# Mutating a minibinder against a Steroidobacteraceae vWA domain protein

A tryptophan on a β-strand, with methionine and leucine side chains from a helix nearby, marks the binding site on our target, a vWA domain-containing protein from Steroidobacteraceae. Facing it is a 63-residue minibinder with four helices.

Target sequence: MAPATRQLTSIRRRASRRVHWVRTLASKGPEPLRWEHLRFRPGARQIRTLHCLLIDCSASMLLSQQLAAAKGMLMQLIQMAYDQQADIAIIGFAGAEARVFVGPTRARPPTSIHAEEWLRPVRGGGATPLTRGIAAASRLLAQAKQSRSQQNTWLWLLTDGRSTESPPRPTAADNIVVIDCERSRVRLRGCLTLAERWAAQYIDLGNRPSRQTASVEAQRGIES

Starting binder: MKKKRREKIYKEMKEVLKFFKKNGISKEEILKILRSLPPEYFVIFFSLLIKHNYFFFFFSFFI

The two are predicted to dock like this:
């Protein structure tokens, strides 16, 4: 237990962030974790990946709980891209504009990025902010695919789903994830509707059960 | 083909979560592992973490 855990944490530093945990745990099976179970990731150069983070900077997104969730998710995505030697681009949209804050460039540690400045209120008034954001992301991703024929593109949309717009699925994204930041007591579920329309993957950051709700779900053992 | 692949990933990630529960893996290690996963796995595992009430530790790191 302690020796195996310490051995894991003291594994040669150059190899520590290259451990392939899914394969390692599969190799381990029911036995305690040991050196012989470690599997390592292959070199990241086989597939060039671009992660485009498209962030809704509208006033509703800046409510304190939604802001904290969006910042946390953004930092996790940036760190993931850095750890995997992927490229990253970050686009914010609000009101009448969409603005590229970062990239496309090789991802850098999130400590070198000041996301708080991007999540500031901007002037509203645009009629189609989500559509503008999607258009900007689509152009960026399309350009990346033209310059790199092997590049795998991901679009991560962080929004609370309050837009009434219905833009078409951006075809330049090989993969799309809609990250639902809505935390209102009575939810509109606009992100779920969008993800279903796009056949995109969906992450619900706003699904934070109350103590009462969480207890009921745990008791029922609901499978899904 | 995508649905079958996602089901396989889901099964694998459920086993990882089961391992974490049995061995008391720290929040910091869970985040490190999440970020090391290929993006297809990241999406599914993150959703599992939220569903099983690991959601709170994101606020702890960024507030």
């Amino acid at each position: 237990m302690a020796p195996a855990t310490r051995q894991l944490t003291s594994i040669r530093r150059r190899a520590s962030r290259r451990v392939h945990w899914v394969r390692t745990l599969a190799s381990k099976g029911p036995e305690p974790l040991r050196w012989e179970h470690l599997r390592f990731r292959p070199g990241a150069r086989q597939i060039r990946t671009l992660h485009c983070l498209l962030i809704d900077c509208s006033a509703s997104m800046l409510l304190s709980q939604q802001l904290a969730a969006a910042k946390g998710m953004l930092m996790q995505l940036i760190q993931m891209a850095y750890d995997q030697q992927a490229d990253i681009a970050i686009i914010g949209f609000a009101g009448a504009e969409a603005r590229v804050f970062v990239g496309p460039t090789r991802a850098r540690p999130p400590t070198s990025i000041h996301a708080e400045e991007w999540l500031r209120p901007v002037r509203g008034g645009g009629a189609t902010p989500l559509t503008r954001g999607i258009a900007a992301a689509s152009r960026l991703l399309a350009q990346a695919k033209q310059s790199r024929s092997q590049q795998n593109t991901w679009l991560w949309l962080l929004t609370d789903g309050r837009s009434t717009e219905s833009p078409p699925r951006p075809t330049a994204a090989d993969n799309i994830v809609v990250i639902d930041c809505e935390r209102s007591r009575v939810r509109l579920r606009g992100c779920l509707t969008l993800a279903e329309r796009w056949a995109a993957q969906y992450i619900d950051l706003g699904n934070r059960p109350s103590r009462q709700t969480a207890s009921v779900e745990a008791q029922r053992g609901i499978e899904s | 083909m995508k649905k079958k692949r996602r089901e396989k990933i889901y099964k694998e990630m459920k086993e990882v979560l089961k391992f974490f529960k049995k061995n008391g893996i720290s929040k910091e290690e869970i985040l490190k592992i999440l970020r090391s996963l290929p993006p297809e796995y990241f999406v599914i595992f993150f959703s599992l973490l939220i569903k099983h009430n690991y959601f709170f530790f994101f606020f702890s790191f960024f507030i």

Every structure and outcome here comes from computation, and none from a binding measurement. Each design is made from, and compared with, the working design, meaning the best one so far.

At the start, the binder's third helix lays F42, V43 and F46 across a hydrophobic surface that includes that tryptophan, target W156. Its first two helices meet target W21 and L25, and its fourth lies near target G72.

## What does R35→L do?

Predicted affinity decreases. Binder R35, in helix 2, forms a salt bridge with target D83, hydrogen-bonds to target Q76 and rests against target Q79 and M80. Leucine's side chain can make neither polar interaction, which may be why this design has no reliable binding pose.

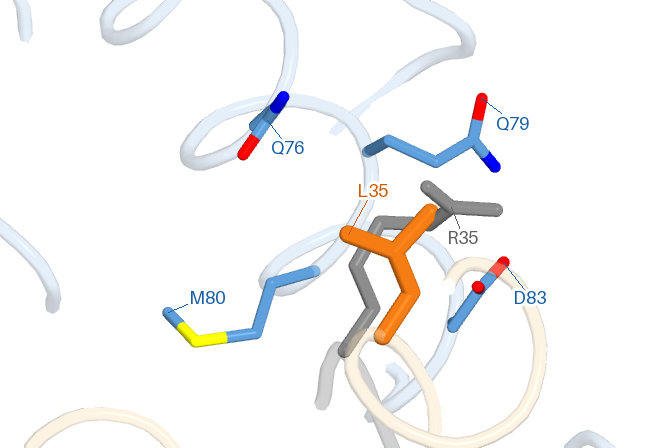
R35→L beside target Q76, Q79, M80 and D83, with the old side chain in gray, the new one in orange and target residues in blue. These views use one predicted model apiece and draw its polar contacts as dashes; the text follows the consensus of the predictions, so the two can differ.

## And R35→E?

The modelled interaction gets much weaker, and the binder's placement is uncertain. Glutamate puts a negative charge where arginine pairs with target D83, so repulsion is a likely cause.

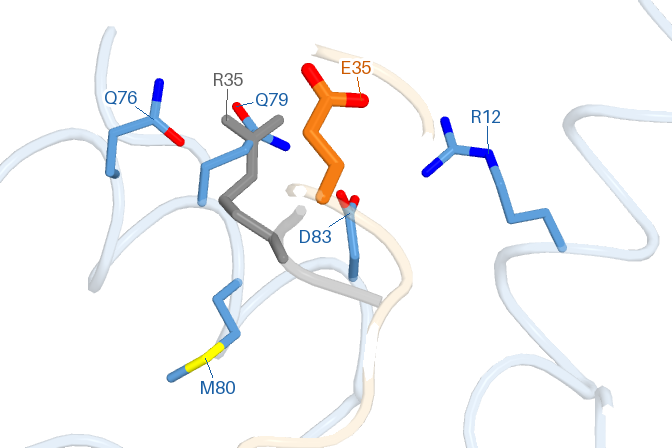
R35→E with target R12, Q76, Q79, M80 and D83.

## How does S36→K + F42→Y fare?

Predicted affinity drops sharply, leaving no dependable pose. In the working design, the backbone of S36 in helix 2 hydrogen-bonds to target R41, while F42 nestles among target M73, L77, M80 and W156. A lysine near arginine or a hydroxyl in a greasy pocket could each be costly, but their effects cannot be separated.

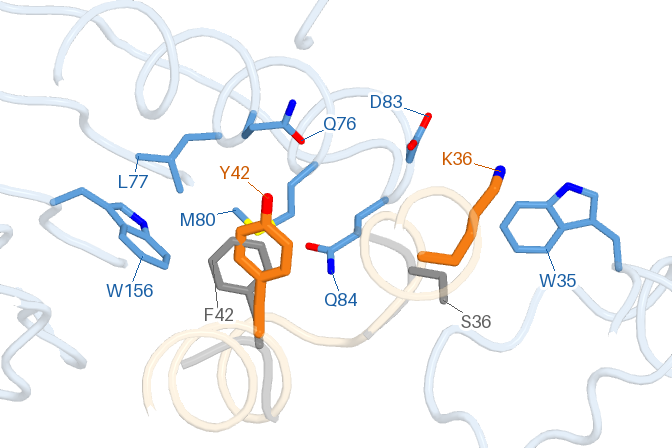
S36→K + F42→Y among target residues including L77, M80, Q84 and W156.

## What happens with I33→V?

Predicted affinity stays about the same. Binder I33, in helix 2, leans on target W21, and the smaller valine keeps that contact while also meeting target S16. The binder shifts and helix 1 trades some contacts for others, with no net gain. The starting sequence remains the working design.

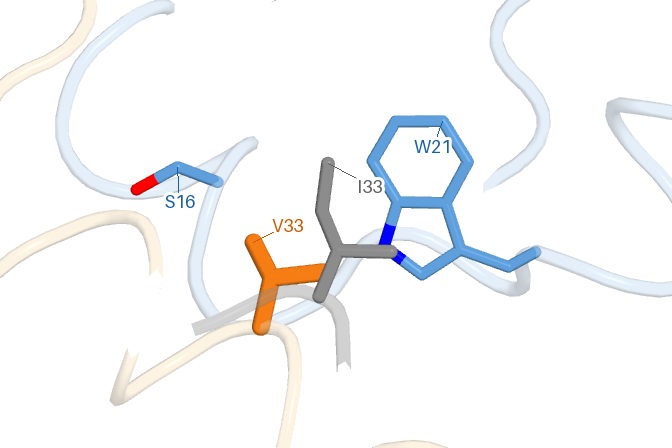
I33→V next to target S16 and W21.

## What about K51→D?

The modelled interaction gets weaker, with no trustworthy pose. Binder K51, in helix 3, only grazes target S224, so its contacts do not explain the cost of reversing its charge.

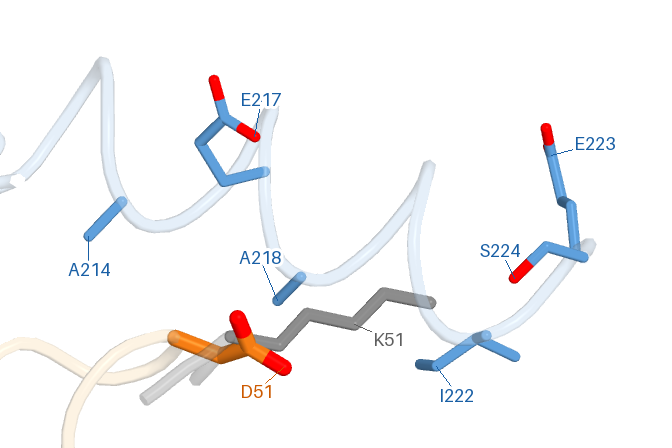
K51→D near target residues including E217, E223 and S224.

## Where does F46→W lead?

Predicted affinity decreases. Binder F46 sits against target M73, I203 and L205, and tryptophan keeps M73 and I203 but loses L205. The binder shifts, bringing its F61 onto the target while its E12 and I63 lose contacts. The larger ring may not fit without displacing its surroundings.

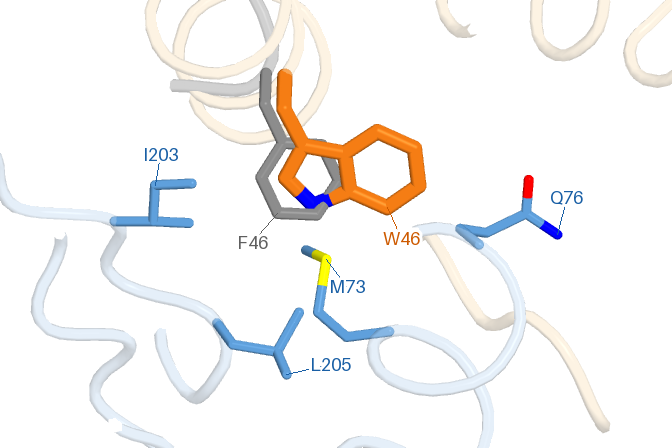
F46→W with target M73, Q76, I203 and L205.

## What does P38→Y do?

The result is a weaker modelled interaction and an unreliable pose. Binder P38, in the loop before helix 3, merely brushes target Q84. Proline restricts the backbone, so its value may lie in shaping that turn.

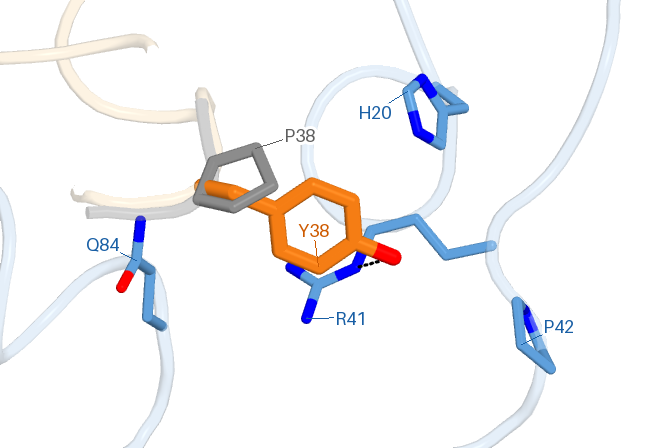
P38→Y near target H20, R41, P42 and Q84.

## How does N23→Y fare?

Predicted affinity increases. Binder N23, in helix 1, has no consistent partner, whereas tyrosine reaches the target loop at G29 and P30. Aromatic rings pack well against proline and the exposed backbone of glycine, which plausibly helps here.

The pose also shifts: binder E12 leaves target V22 for a salt bridge with target R41, and binder F19 picks up target V22 and A26. N23→Y joins the working design.

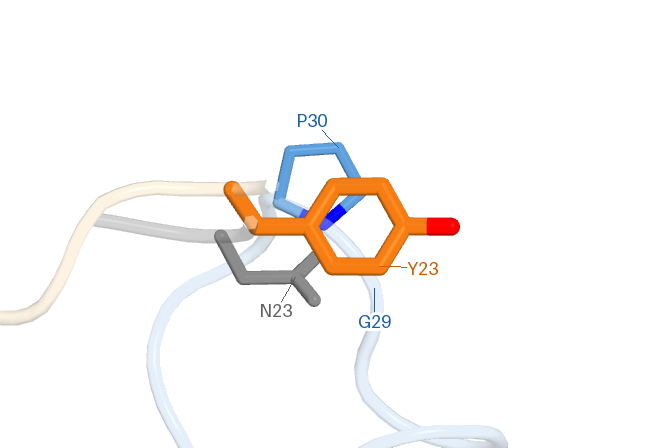
N23→Y beside target G29 and P30.

## What happens with E12→D + E40→I?

The modelled interaction gets far weaker, and no pose can be trusted. Aspartate may be too short to keep binder E12's bridge to target R41. Isoleucine, meanwhile, replaces a helix 3 glutamate lying against target W154 with a branched, uncharged side chain. Either mutation could be responsible.

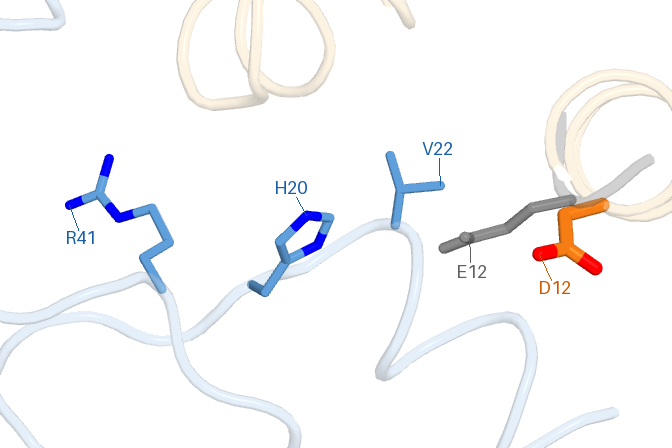
E12→D with target H20, V22 and R41.

## What about E40→K?

Predicted affinity falls steeply, and the pose is uncertain. Lysine, like glutamate, has an aliphatic stretch that could lie on target W154, so the reversed charge is the likelier problem.

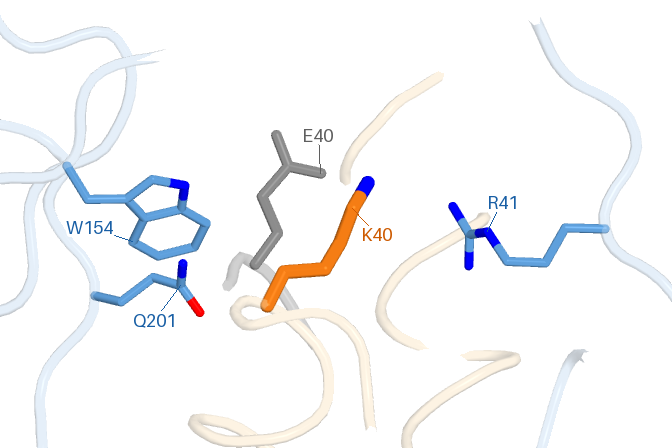
E40→K near target R41, W154 and Q201.

## And E12→L?

There is a large decrease in predicted affinity, with no reliable placement. Leucine cannot form a salt bridge with target R41, which suggests that this charge pair helps hold helix 1 in position.

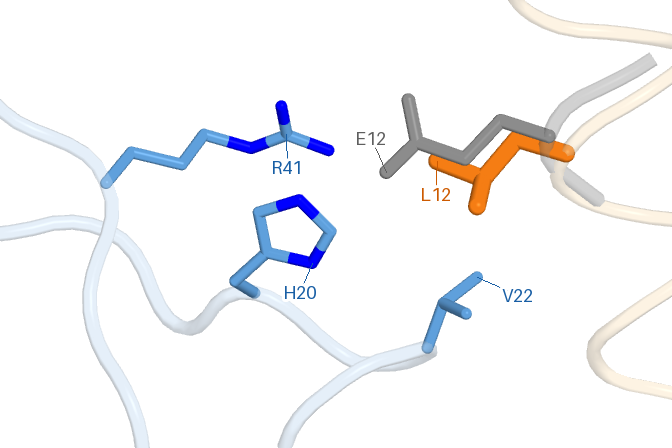
E12→L, laid onto the working design's pose, with target H20, V22 and R41.

## Where does E29→K lead?

The modelled interaction becomes much weaker. Binder E29, in helix 2, forms a salt bridge with target K28, and it both touches target L33 and hydrogen-bonds to its backbone. The new pose is uncertain, but lysine would be expected to repel K28 and cannot accept that hydrogen bond.

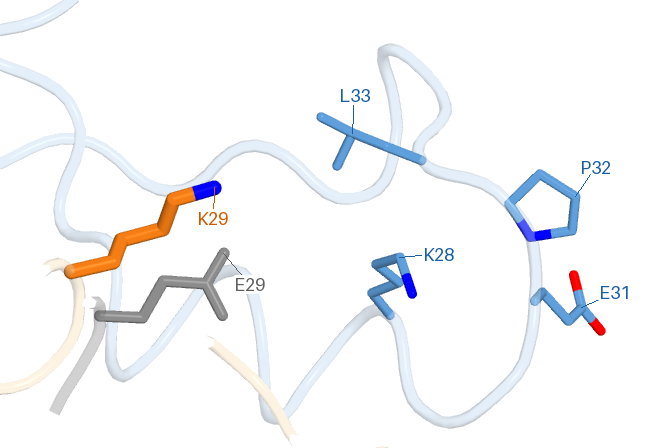
E29→K beside target K28, E31, P32 and L33.

## What does F19→H do?

Predicted affinity decreases greatly, and the binder finds no dependable pose. Its F19, in helix 1, covers target V22, L25 and A26. Histidine is smaller and more polar, probably a poor match for this nonpolar helix face.

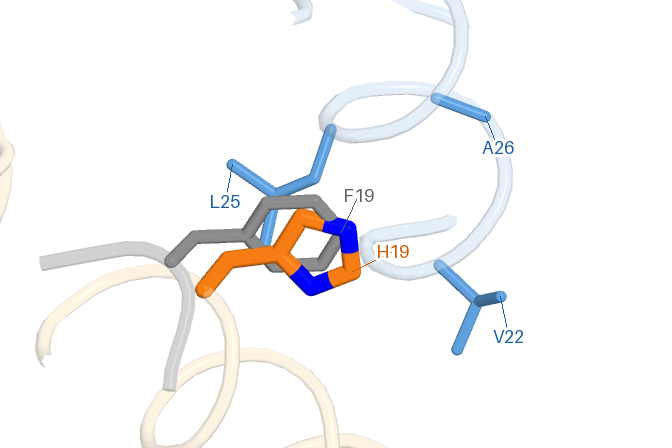
F19→H with target V22, L25 and A26.

## How does Y23→F + I63→M fare?

The modelled interaction gets far weaker. Phenylalanine still meets target G29 and P30, but methionine at the binder's C-terminus loses isoleucine's contact with target A68. Elsewhere, the salt bridges to target R41 and K28 disappear, and binder V16 replaces F19 against target V22. The lost bridges may account for the drop, though neither mutation can be singled out.

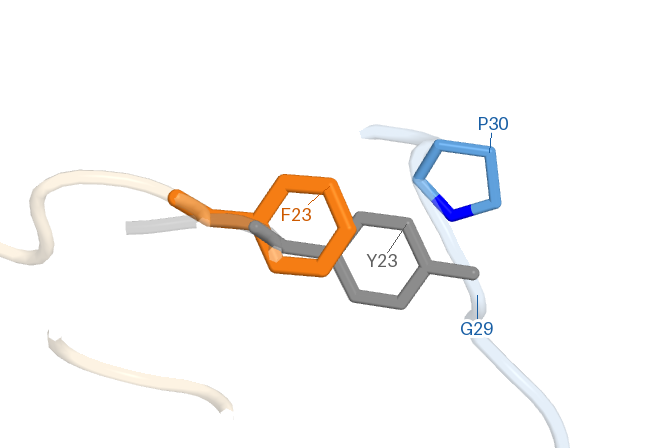
Y23→F beside target G29 and P30.

## What happens with R35→Q + F62→Y?

The modelled interaction gets stronger. By now, binder R35 has lost its bonds to target D83 and Q76, keeping a contact with target Q79 and a backbone hydrogen bond to target Q84. Glutamine retains Q79, gives up the Q84 bond and hydrogen-bonds to Q76. Together with the leucine and glutamate results, this suggests that the position suits a hydrogen-bond donor without negative charge.

In helix 4, Y62 keeps phenylalanine's contacts with target G72 and M75 but leaves target Q76, which binder F42 now touches. Binder N53 also reaches target P209. The credit cannot be divided, and both mutations enter the working design.

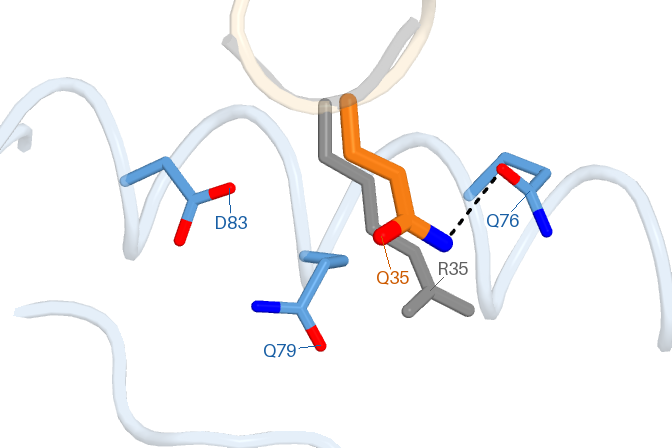
R35→Q with target Q76, Q79 and D83.

## What about S47→Q?

Predicted affinity increases. Binder S47, in helix 3, hardly reaches target Y202 and I203, while the longer glutamine hydrogen-bonds to the backbone of Y202. That reach probably adds a polar anchor on the strand beside the hydrophobic patch. Binder Y41 also gains a hydrogen bond to target R41, and S47→Q is carried forward.

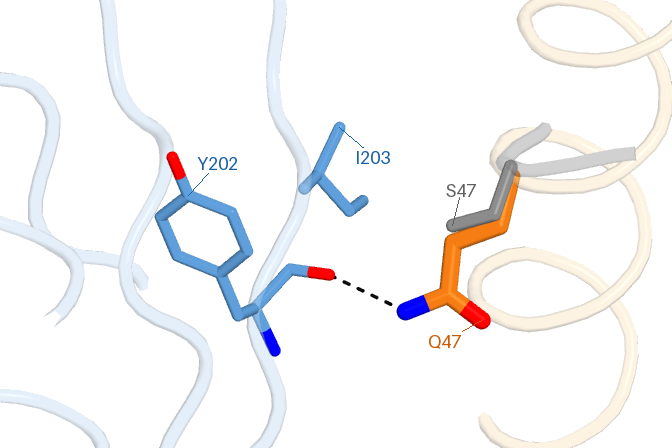
S47→Q next to target Y202 and I203.

## Where does P39→I + F58→Y lead?

Predicted affinity decreases sharply, with no reliable pose. Binder P39 begins helix 3, tucked against target H51, M80 and W154, while F58 in helix 4 only skims target G72. Losing the compact proline seems the likelier cause, but this design does not isolate it.

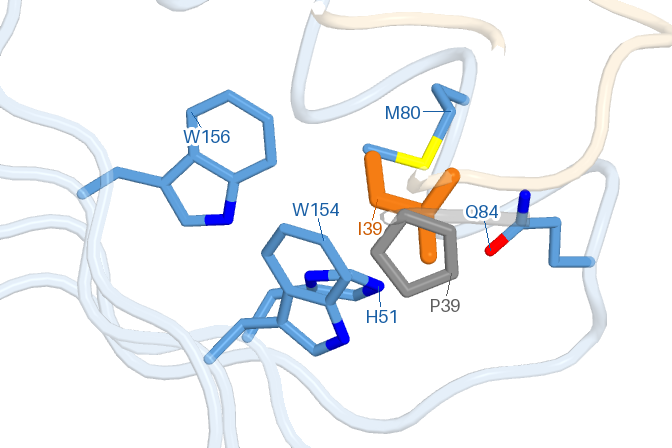
P39→I among target H51, M80, Q84, W154 and W156.

## What does I33→V + E40→N do?

The modelled interaction gets weaker. Valine keeps target W21 but loses target L25, which I33 now touches. Asparagine still lies on target W154, and binder R6 loses its contact with target Q201. Since I33→V alone makes little difference in the starting binder, the missing charge at position 40 is a suspect, though valine may cost more in this pose.

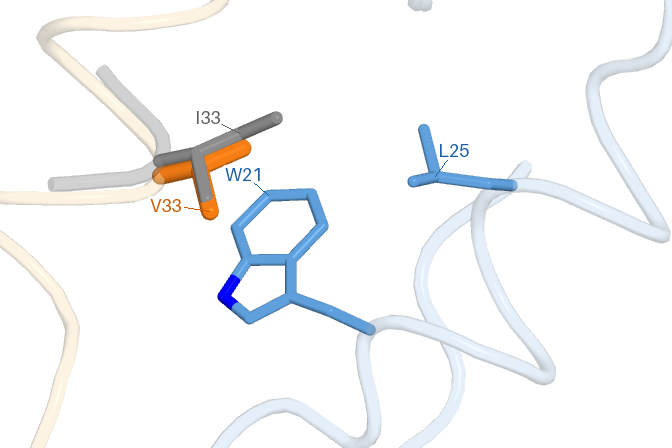
I33→V beside target W21 and L25.

## The final design: N23→Y + R35→Q + S47→Q + F62→Y

The best design overall carries these four mutations. Its predicted affinity is far higher than the starting binder's, and its interface is modelled with confidence.

Final sequence: MKKKRREKIYKEMKEVLKFFKKYGISKEEILKILQSLPPEYFVIFFQLLIKHNYFFFFFSFYI

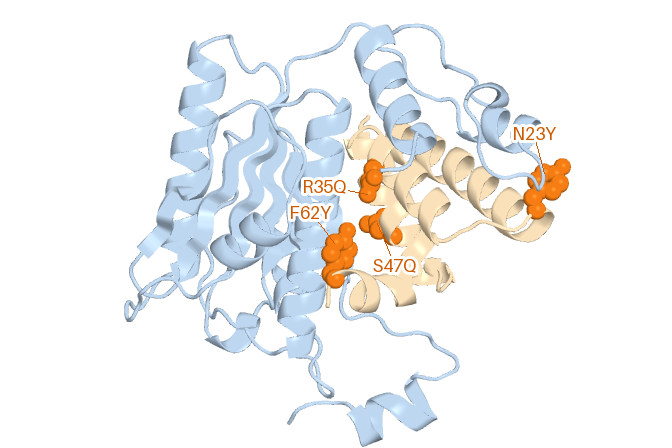
The whole final complex, with the target in pale blue, the binder in pale orange and side chains that differ from the start as orange spheres.

## What this target wants from a binder

The predictions favor a hydrophobic center on helix 3. Binder P39, F42, V43 and F46 cover the surface around target M73, M80, W154, W156 and I203. A second patch sets binder V16, F19 and I33 against the target helix bearing W21 and L25, with an aromatic Y23 extending to target G29 and P30. In helix 4, the rings of F59 and Y62 cover target A68, G72 and M75.

Around these patches, the predictions favor well-matched polar side chains. Binder glutamates 12 and 29 pair with target R41 and K28, and glutamate 40 lies on target W154. Binder glutamines 35 and 47 hydrogen-bond to target Q76 and the backbone of target Y202.

They disfavor lysine at binder positions 29 and 40, acids at 35 and 51, leucine at 12 and 35, histidine at 19, tryptophan at 46 and tyrosine in place of P38. Even residues that scarcely meet the target deserve care, since changing them can lower predicted affinity.